The nanobody studied here covers a surface of the small ubiquitin-related modifier (SUMO) from Dendrobium where an exposed β-strand runs beside a helix, offering a mix of backbone groups, hydrophobic side chains and charges.

Target sequence: MASTSSKQDKGKSKKRKGEEIISLKVKSKDGEGEEIIYRVNATSKINELKKDYSNYQSFPINSIDFFFNGREIRDEDTPEQLKMKDGDEIEALIQ

Starting nanobody: QVQLQESGGGLVQAGGSLRLSCTTSGRTFSIDYMSWFRQAPGEEREFVGAISWSGDSTDYADSVKGRFTISRDNAKNTFYLQMNSLKTEDTAVYYCAAARLMASPRIIAYPYWGQGTQVTVSS

Co-folded model of the target and the binder:
Amino acid sequence: MASTSSKQDKGKSKKRKGEEIISLKVKSKDGEGEEIIYRVNATSKINELKKDYSNYQSFPINSIDFFFNGREIRDEDTPEQLKMKDGDEIEALIQ
Amino acid sequence: QVQLQESGGGLVQAGGSLRLSCTTSGRTFSIDYMSWFRQAPGEEREFVGAISWSGDSTDYADSVKGRFTISRDNAKNTFYLQMNSLKTEDTAVYYCAAARLMASPRIIAYPYWGQGTQVTVSS
Repeated sequence: MASTSSKQDKGKSKKRKGEEIISLKVKSKDGEGEEIIYRVNATSKINELKKDYSNYQSFPINSIDFFFNGREIRDEDTPEQLKMKDGDEIEALIQ
Repeated sequence: QVQLQESGGGLVQAGGSLRLSCTTSGRTFSIDYMSWFRQAPGEEREFVGAISWSGDSTDYADSVKGRFTISRDNAKNTFYLQMNSLKTEDTAVYYCAAARLMASPRIIAYPYWGQGTQVTVSS
């Protein structure tokens, strides 16, 4: 059925957990590593951003710690778990 | 190694329209999306909208949906932001950004930015 506009609209507009996209800024505090903005699902592991950031900046991943509001971000943390909002900033500390 | 150049900014009255352009050059093979961001004085840079490199899909921030449209020149490395029904709250420096999709699902990185173009909406 070429779904009725009302039913199709309702079904397609319903969001599932993990479909929310937010923008997070990663910037280095210690060096002059470049700032990268990531748009991510709120349920994605933030460690995936660390992998990309380390690769793009040519830093070893084990030399980088991510912080949000002064708290160290752990490997399994997600934006949803840390209650991050669109536009929030992650600080990268390179040892 | 992507270079981005915005143009088309200026002064416009509330209720008016303005079209911004973003021209890309350099090595574009790694670009998956082109996006527009804006930044008002003293505020964080805000996502406005994005278009896939192919032009097949778009996404917009709620604050501009229905008023702003992103499009691509079919033959070209030029992307546009058409802004209609402008409000004083739309006053900002507008940036285009080139984005890379990551292998991880639905993560988009923005390592490339233009210099920005000022849009001022007067009442």

At the start, the binder's CDR3 loop pairs its backbone with target I37 and R39 on the strand and reaches across to target E48, D52 and Y56 on the helix. Numbering is sequential along each chain, not an antibody scheme, and residues belong to the binder unless marked as the target's. All structures and outcomes are computational predictions, and none has been checked by experiment. Each mutant is made from, and compared with, the best design so far, called the parent.

I107 in CDR3 sits between strand and helix, against target Y38, V40, E48 and L49. What does I107L do?

Prediction: The mutant is a poorer predicted binder. It has no reliable placement on the target, so its contacts are unknown. Leucine matches isoleucine in size and hydrophobicity, which suggests that shape matters here.

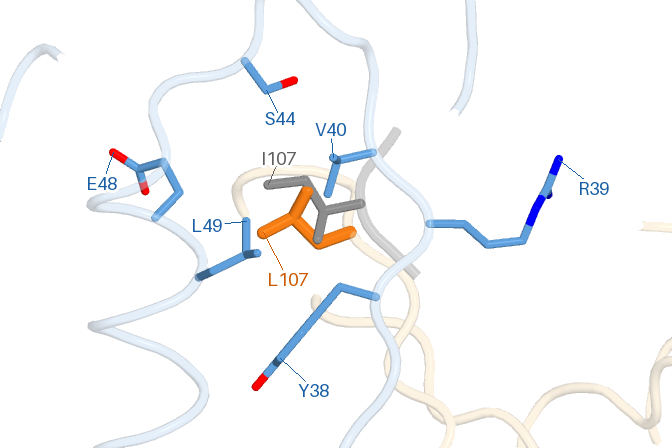
I107L, with the old side chain gray, the new one orange, and target residues including Y38, V40, E48 and L49 blue. Dashes in these pictures mark polar contacts in a single prediction; only those that persist from model to model count as bonds in the text.

A109 rests against target Y38. How does A109N fare?

Prediction: Asparagine gives a poorer predicted binder with an uncertain pose. A larger, polar side chain may fit badly against the aromatic ring.

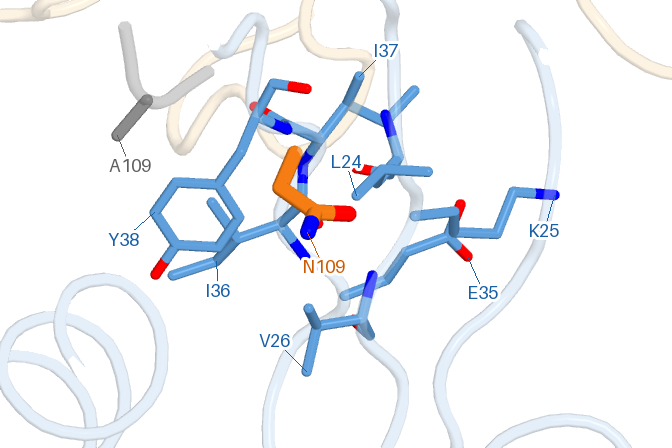
A109N laid onto the parent's pose, near target I36, I37 and Y38.

S104 hydrogen-bonds to target E48, while I108 and Y110 pair with the backbone of target R39 and I37, respectively. What follows from S104F, I108V and Y110L together?

Prediction: This is a poorer predicted binder, and no dependable complex emerges. Losing the serine hydroxyl could contribute, but the substitutions cannot be judged separately.

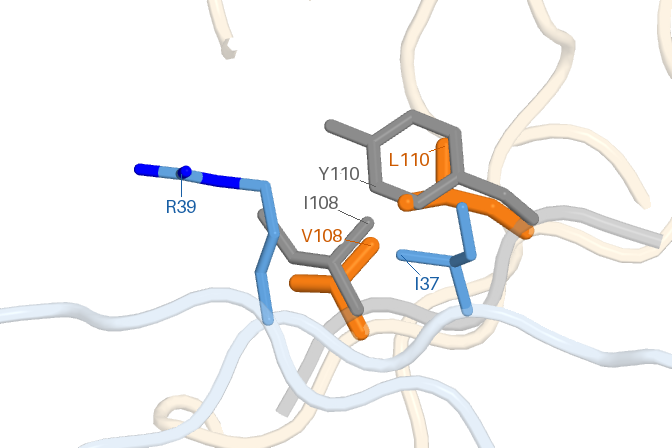
Y110L and I108V beside target I37 and R39.

M102 touches target Y38 and D52, S104 bonds to target E48, and I107 lies between strand and helix. What about M102F, S104N and I107T?

Prediction: The combination makes a poorer predicted binder whose position is unresolved. A polar threonine in the largely hydrophobic site of I107 is one plausible cause.

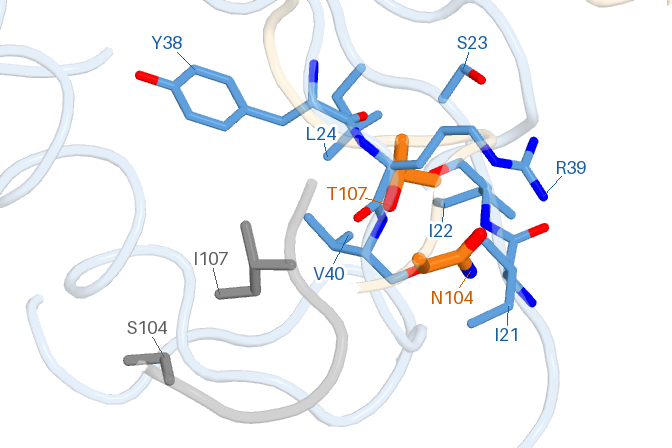
I107T and S104N overlaid on the parent's pose, with target Y38, R39 and V40.

R106 only grazes target E19, R39, V40 and N41. What if R106E joins S104R and A109Y, at the positions facing target E48 and Y38?

Prediction: The result is a poorer predicted binder without a trustworthy pose. Tyrosine may be too bulky at 109, although either charge change could also be responsible.

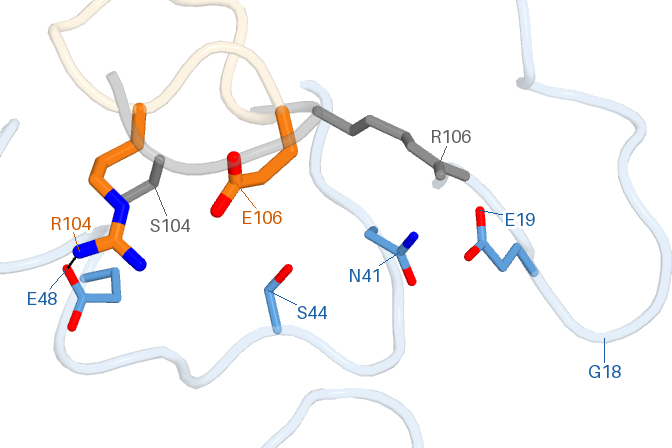
R106E and S104R near target E19, N41, S44 and E48.

The neighbours of I107 include target V40, L49 and the acidic E48. How does I107K compare with the parent?

Prediction: Lysine yields a poorer predicted binder that cannot be placed with confidence. Burying its charge probably costs more than any attraction to target E48 returns.

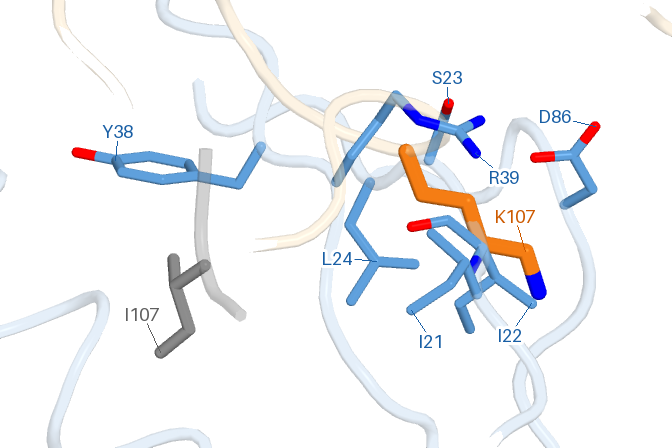
I107K superimposed on the parent's pose, with target I21, Y38, R39 and D86.

R100 forms a salt bridge with target D52 and leans on target Y56, which Y112 brushes; I107 meets target Y38 and L49. What do R100I, I107V and Y112F do?

Prediction: They produce a poorer predicted binder, so the starting design remains the parent. With the pose uncertain, losing the salt bridge and underfilling the site at 107 are only possible explanations.

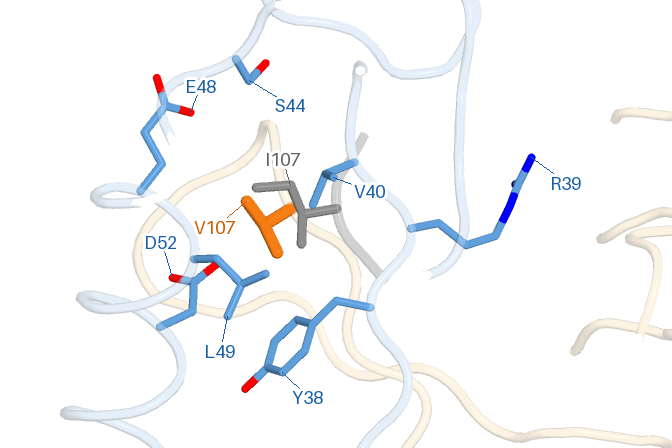
I107V among target Y38, V40, E48 and L49.

The long side chain of R106 belongs to a residue in only glancing contact with target E19, R39, V40 and N41. What happens with R106G?

Prediction: This mutant is a far better predicted binder and becomes the parent. The pose shifts, and G106 makes a backbone hydrogen bond with the backbone of target N41, while I107 loses contact with target Y38. Glycine's flexibility and lack of bulk probably let the loop extend its pairing along the strand.

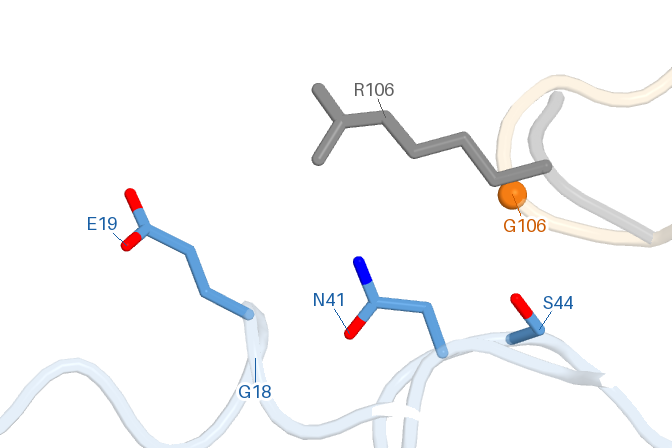
R106G beside target G18, E19, N41 and S44.

Y33 in CDR1 has no consistent contact with the target. What is the effect of Y33E?

Prediction: Predicted binding is essentially unchanged, and the parent stays. E33 finds no steady partner either. In a shifted pose, F47 gains contact with target R39 and M102 leaves target Y38, changes that may offset each other.

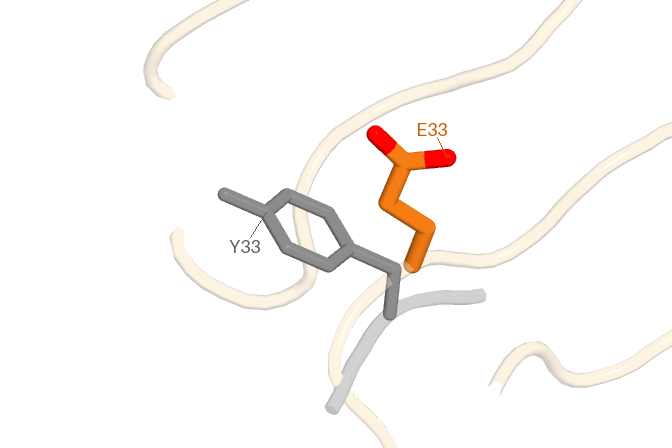
Y33E, with no target residue close enough to be drawn.

In the parent, M102 lies against target Y38, E48 and D52, I108 pairs with the backbone of target R39, and Y33 has no partner. How do Y33E, M102G and I108L fare together?

Prediction: They make a better predicted binder, and all are carried forward. The pose shifts so that E33 and D59 form salt bridges with target R39, F47 rests on that arginine, and F37 moves from it to target I37. L108 keeps the backbone bond, G102 only skims target D52, and I107 leaves target S44. Since Y33E alone makes no difference, the CDR3 substitutions may help bring the glutamate within reach.

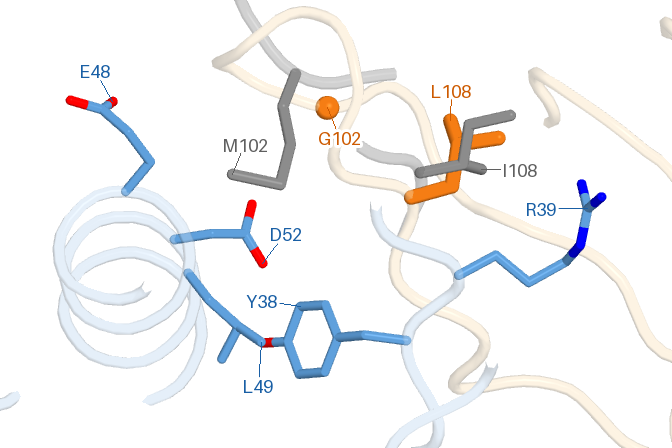
I108L and M102G with target Y38, R39, E48 and D52.

D59 in CDR2 is salt-bridged to target R39, A109 touches target Y38, and Y112 has no steady contact. What comes of D59P, A109G and Y112Q?

Prediction: A far poorer predicted binder results. P59 loses the salt bridge, G109 makes only faint contact with the strand, and Q112 hardly reaches target Y56. The bond from G106 to target N41 also disappears. Several anchors weaken at once, which may explain the size of the drop.

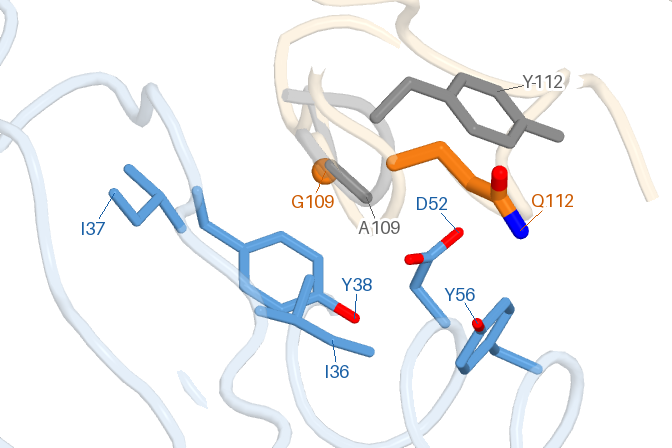
A109G and Y112Q near target I36, I37, Y38 and Y56.

Y110 pairs with the backbone of target I37 and lies against target R39. What does Y110P do?

Prediction: With proline, the nanobody is a poorer predicted binder. In a shifted pose, P110 touches target I36, Y38 and Y56, but the backbone bond is gone, probably because proline has no amide hydrogen to donate. A109 and P111 lose their packing, and E44 comes near the like charge of target E35.

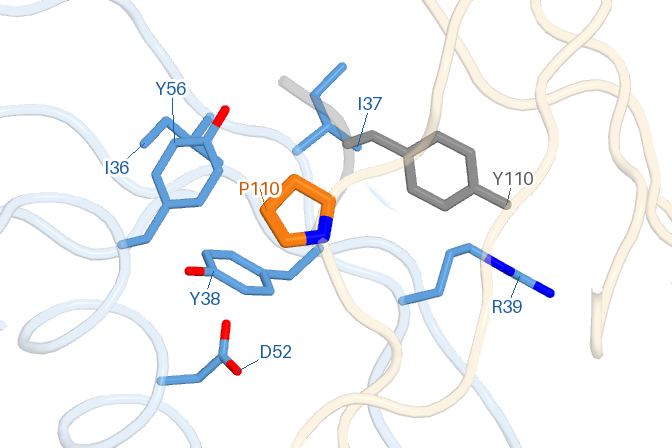
Y110P with target I36, I37, Y38, R39 and Y56.

Starting from the same contacts of Y110 with target I37 and R39, what does Y110L do?

Prediction: Leucine gives a better predicted binder, the new parent. L110 keeps the backbone bond and fits against target I37, Y38 and R39. Elsewhere, F37 reaches target S23 and A103 engages target K51 and D52, while I107 leaves target E48. Leucine seems to fit the strand more snugly than tyrosine while preserving the pairing that proline breaks. It also appears in an earlier, poorer mutant, so a combination on one parent need not reveal a substitution's value on another.

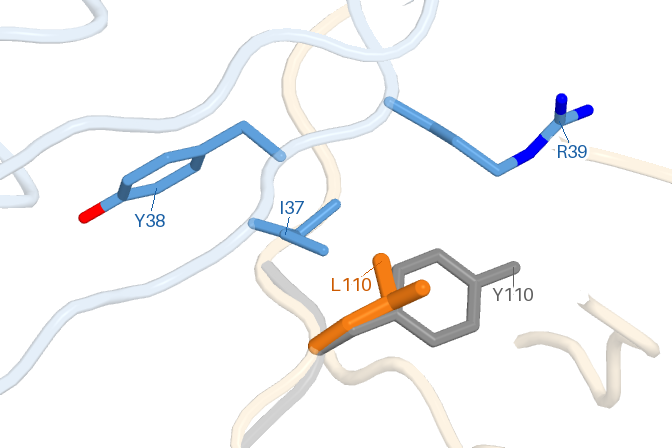
Y110L at target I37, Y38 and R39, with the old binder laid onto the new pose.

G106 and L108 bond to the backbone of target N41 and R39, respectively, and D56 has no lasting contact. How do D56E, G106E and L108I fare?

Prediction: The mutant is a far poorer predicted binder. E106 hydrogen-bonds to target S44 but gives up the bond to target N41. I108 keeps its backbone pairing and E56 stays unengaged. Given the gain from R106G alone, losing glycine is the likeliest cause, though it is not isolated here.

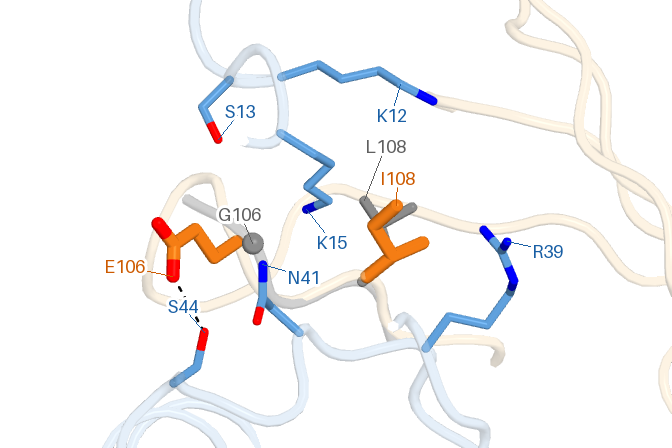
G106E and L108I near target R39, N41 and S44, with the old binder laid onto the new pose.

T58 in CDR2 has no regular partner on the target. What follows from T58D?

Prediction: It is neither a better nor a poorer predicted binder, and the substitution is not kept. D58 hydrogen-bonds to target S13, while A103 loses contact with target K51. Bonds to the target's probably flexible N-terminal tail may be worth little.

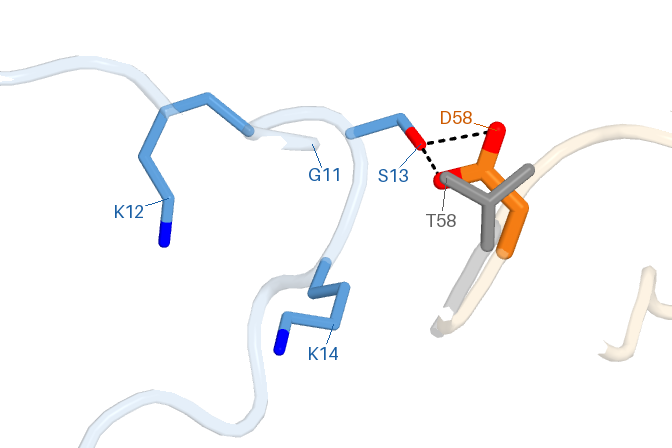
T58D beside target G11, K12, S13 and K14.

A103 touches target K51 and D52, bonding to the latter through its backbone; F29 and M34 in CDR1 make no steady contact. What about F29D, M34L and A103G?

Prediction: Together they give a better predicted binder, which becomes the parent. D29 and L34 remain unengaged, G103 only brushes target D52, and I107 regains target E48. These contacts do not clearly explain the gain, and no single substitution can be credited.

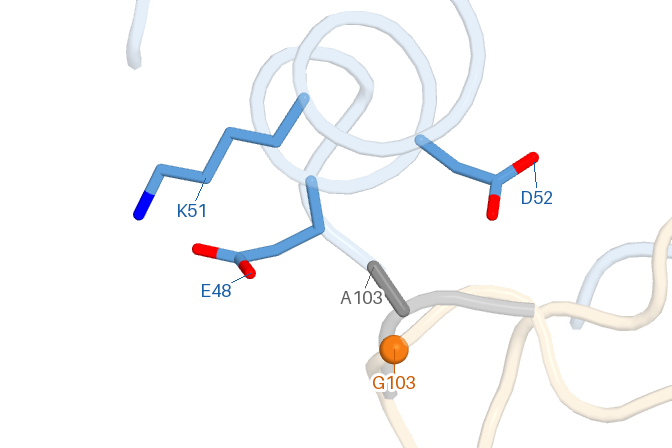
A103G near target E48, K51 and D52.

S57 in CDR2 makes no sustained contact with the target. How does S57K compare?

Prediction: The mutant is about as good a predicted binder as the parent, which is retained. K57 also lacks a steady partner, presumably staying exposed to solvent.

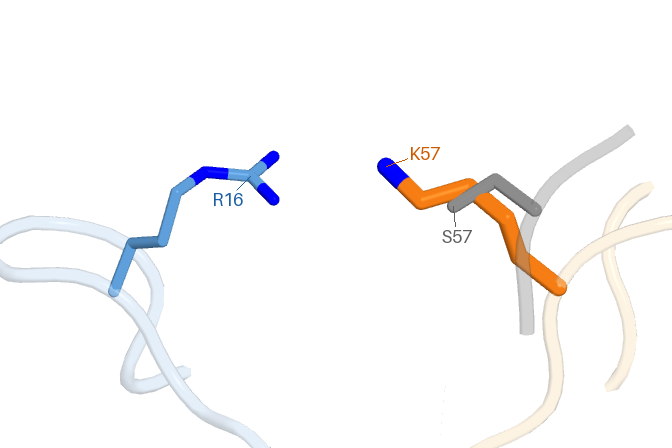
S57K with target R16.

The best design overall carries F29D, Y33E, M34L, M102G, A103G, R106G, I108L and Y110L. It is a far better predicted binder than the starting nanobody, and its interface is modelled with confidence.

Final sequence: QVQLQESGGGLVQAGGSLRLSCTTSGRTDSIDELSWFRQAPGEEREFVGAISWSGDSTDYADSVKGRFTISRDNAKNTFYLQMNSLKTEDTAVYYCAAARLGGSPGILALPYWGQGTQVTVSS

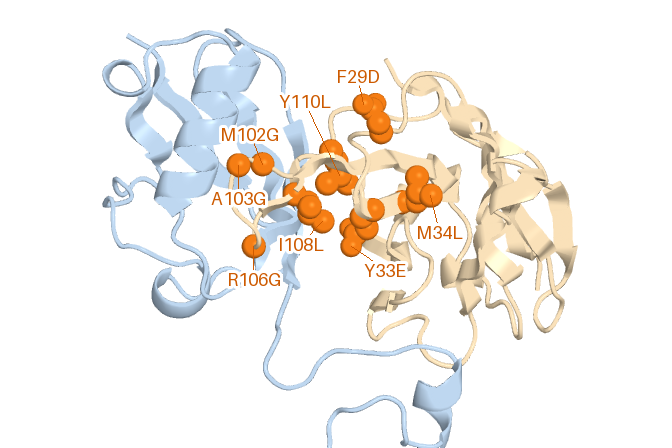
The final complex, with the target pale blue, the binder pale orange, and side chains that differ from the start as orange spheres.

Against this target, the predictions favor a CDR3 that pairs its backbone with the exposed strand: G106 with target N41, L108 with target R39, and L110 with target I37. Glycine at 106 and leucine at 110 have the clearest support, since each helps as a lone substitution. Between them, isoleucine at 107 suits the site between strand and helix, and a small alanine at 109 suits target Y38.

Around this core, the favored design places acidic E33 and D59 and aromatic F47 at target R39, and pairs E44 with target K25 and R100 with target D52. Aromatic F37 and W113 cover target I37, and P111 meets target Y56. Glycines at 102 and 103 are compatible with better predicted binding, though their evidence comes only from combinations.

The predictions argue against leucine or lysine at 107, asparagine at 109, proline at 110 and long charged side chains at 106, and less directly against removing the acid at 59. Adding charge at the periphery, as S57K and T58D do, brings no predicted benefit.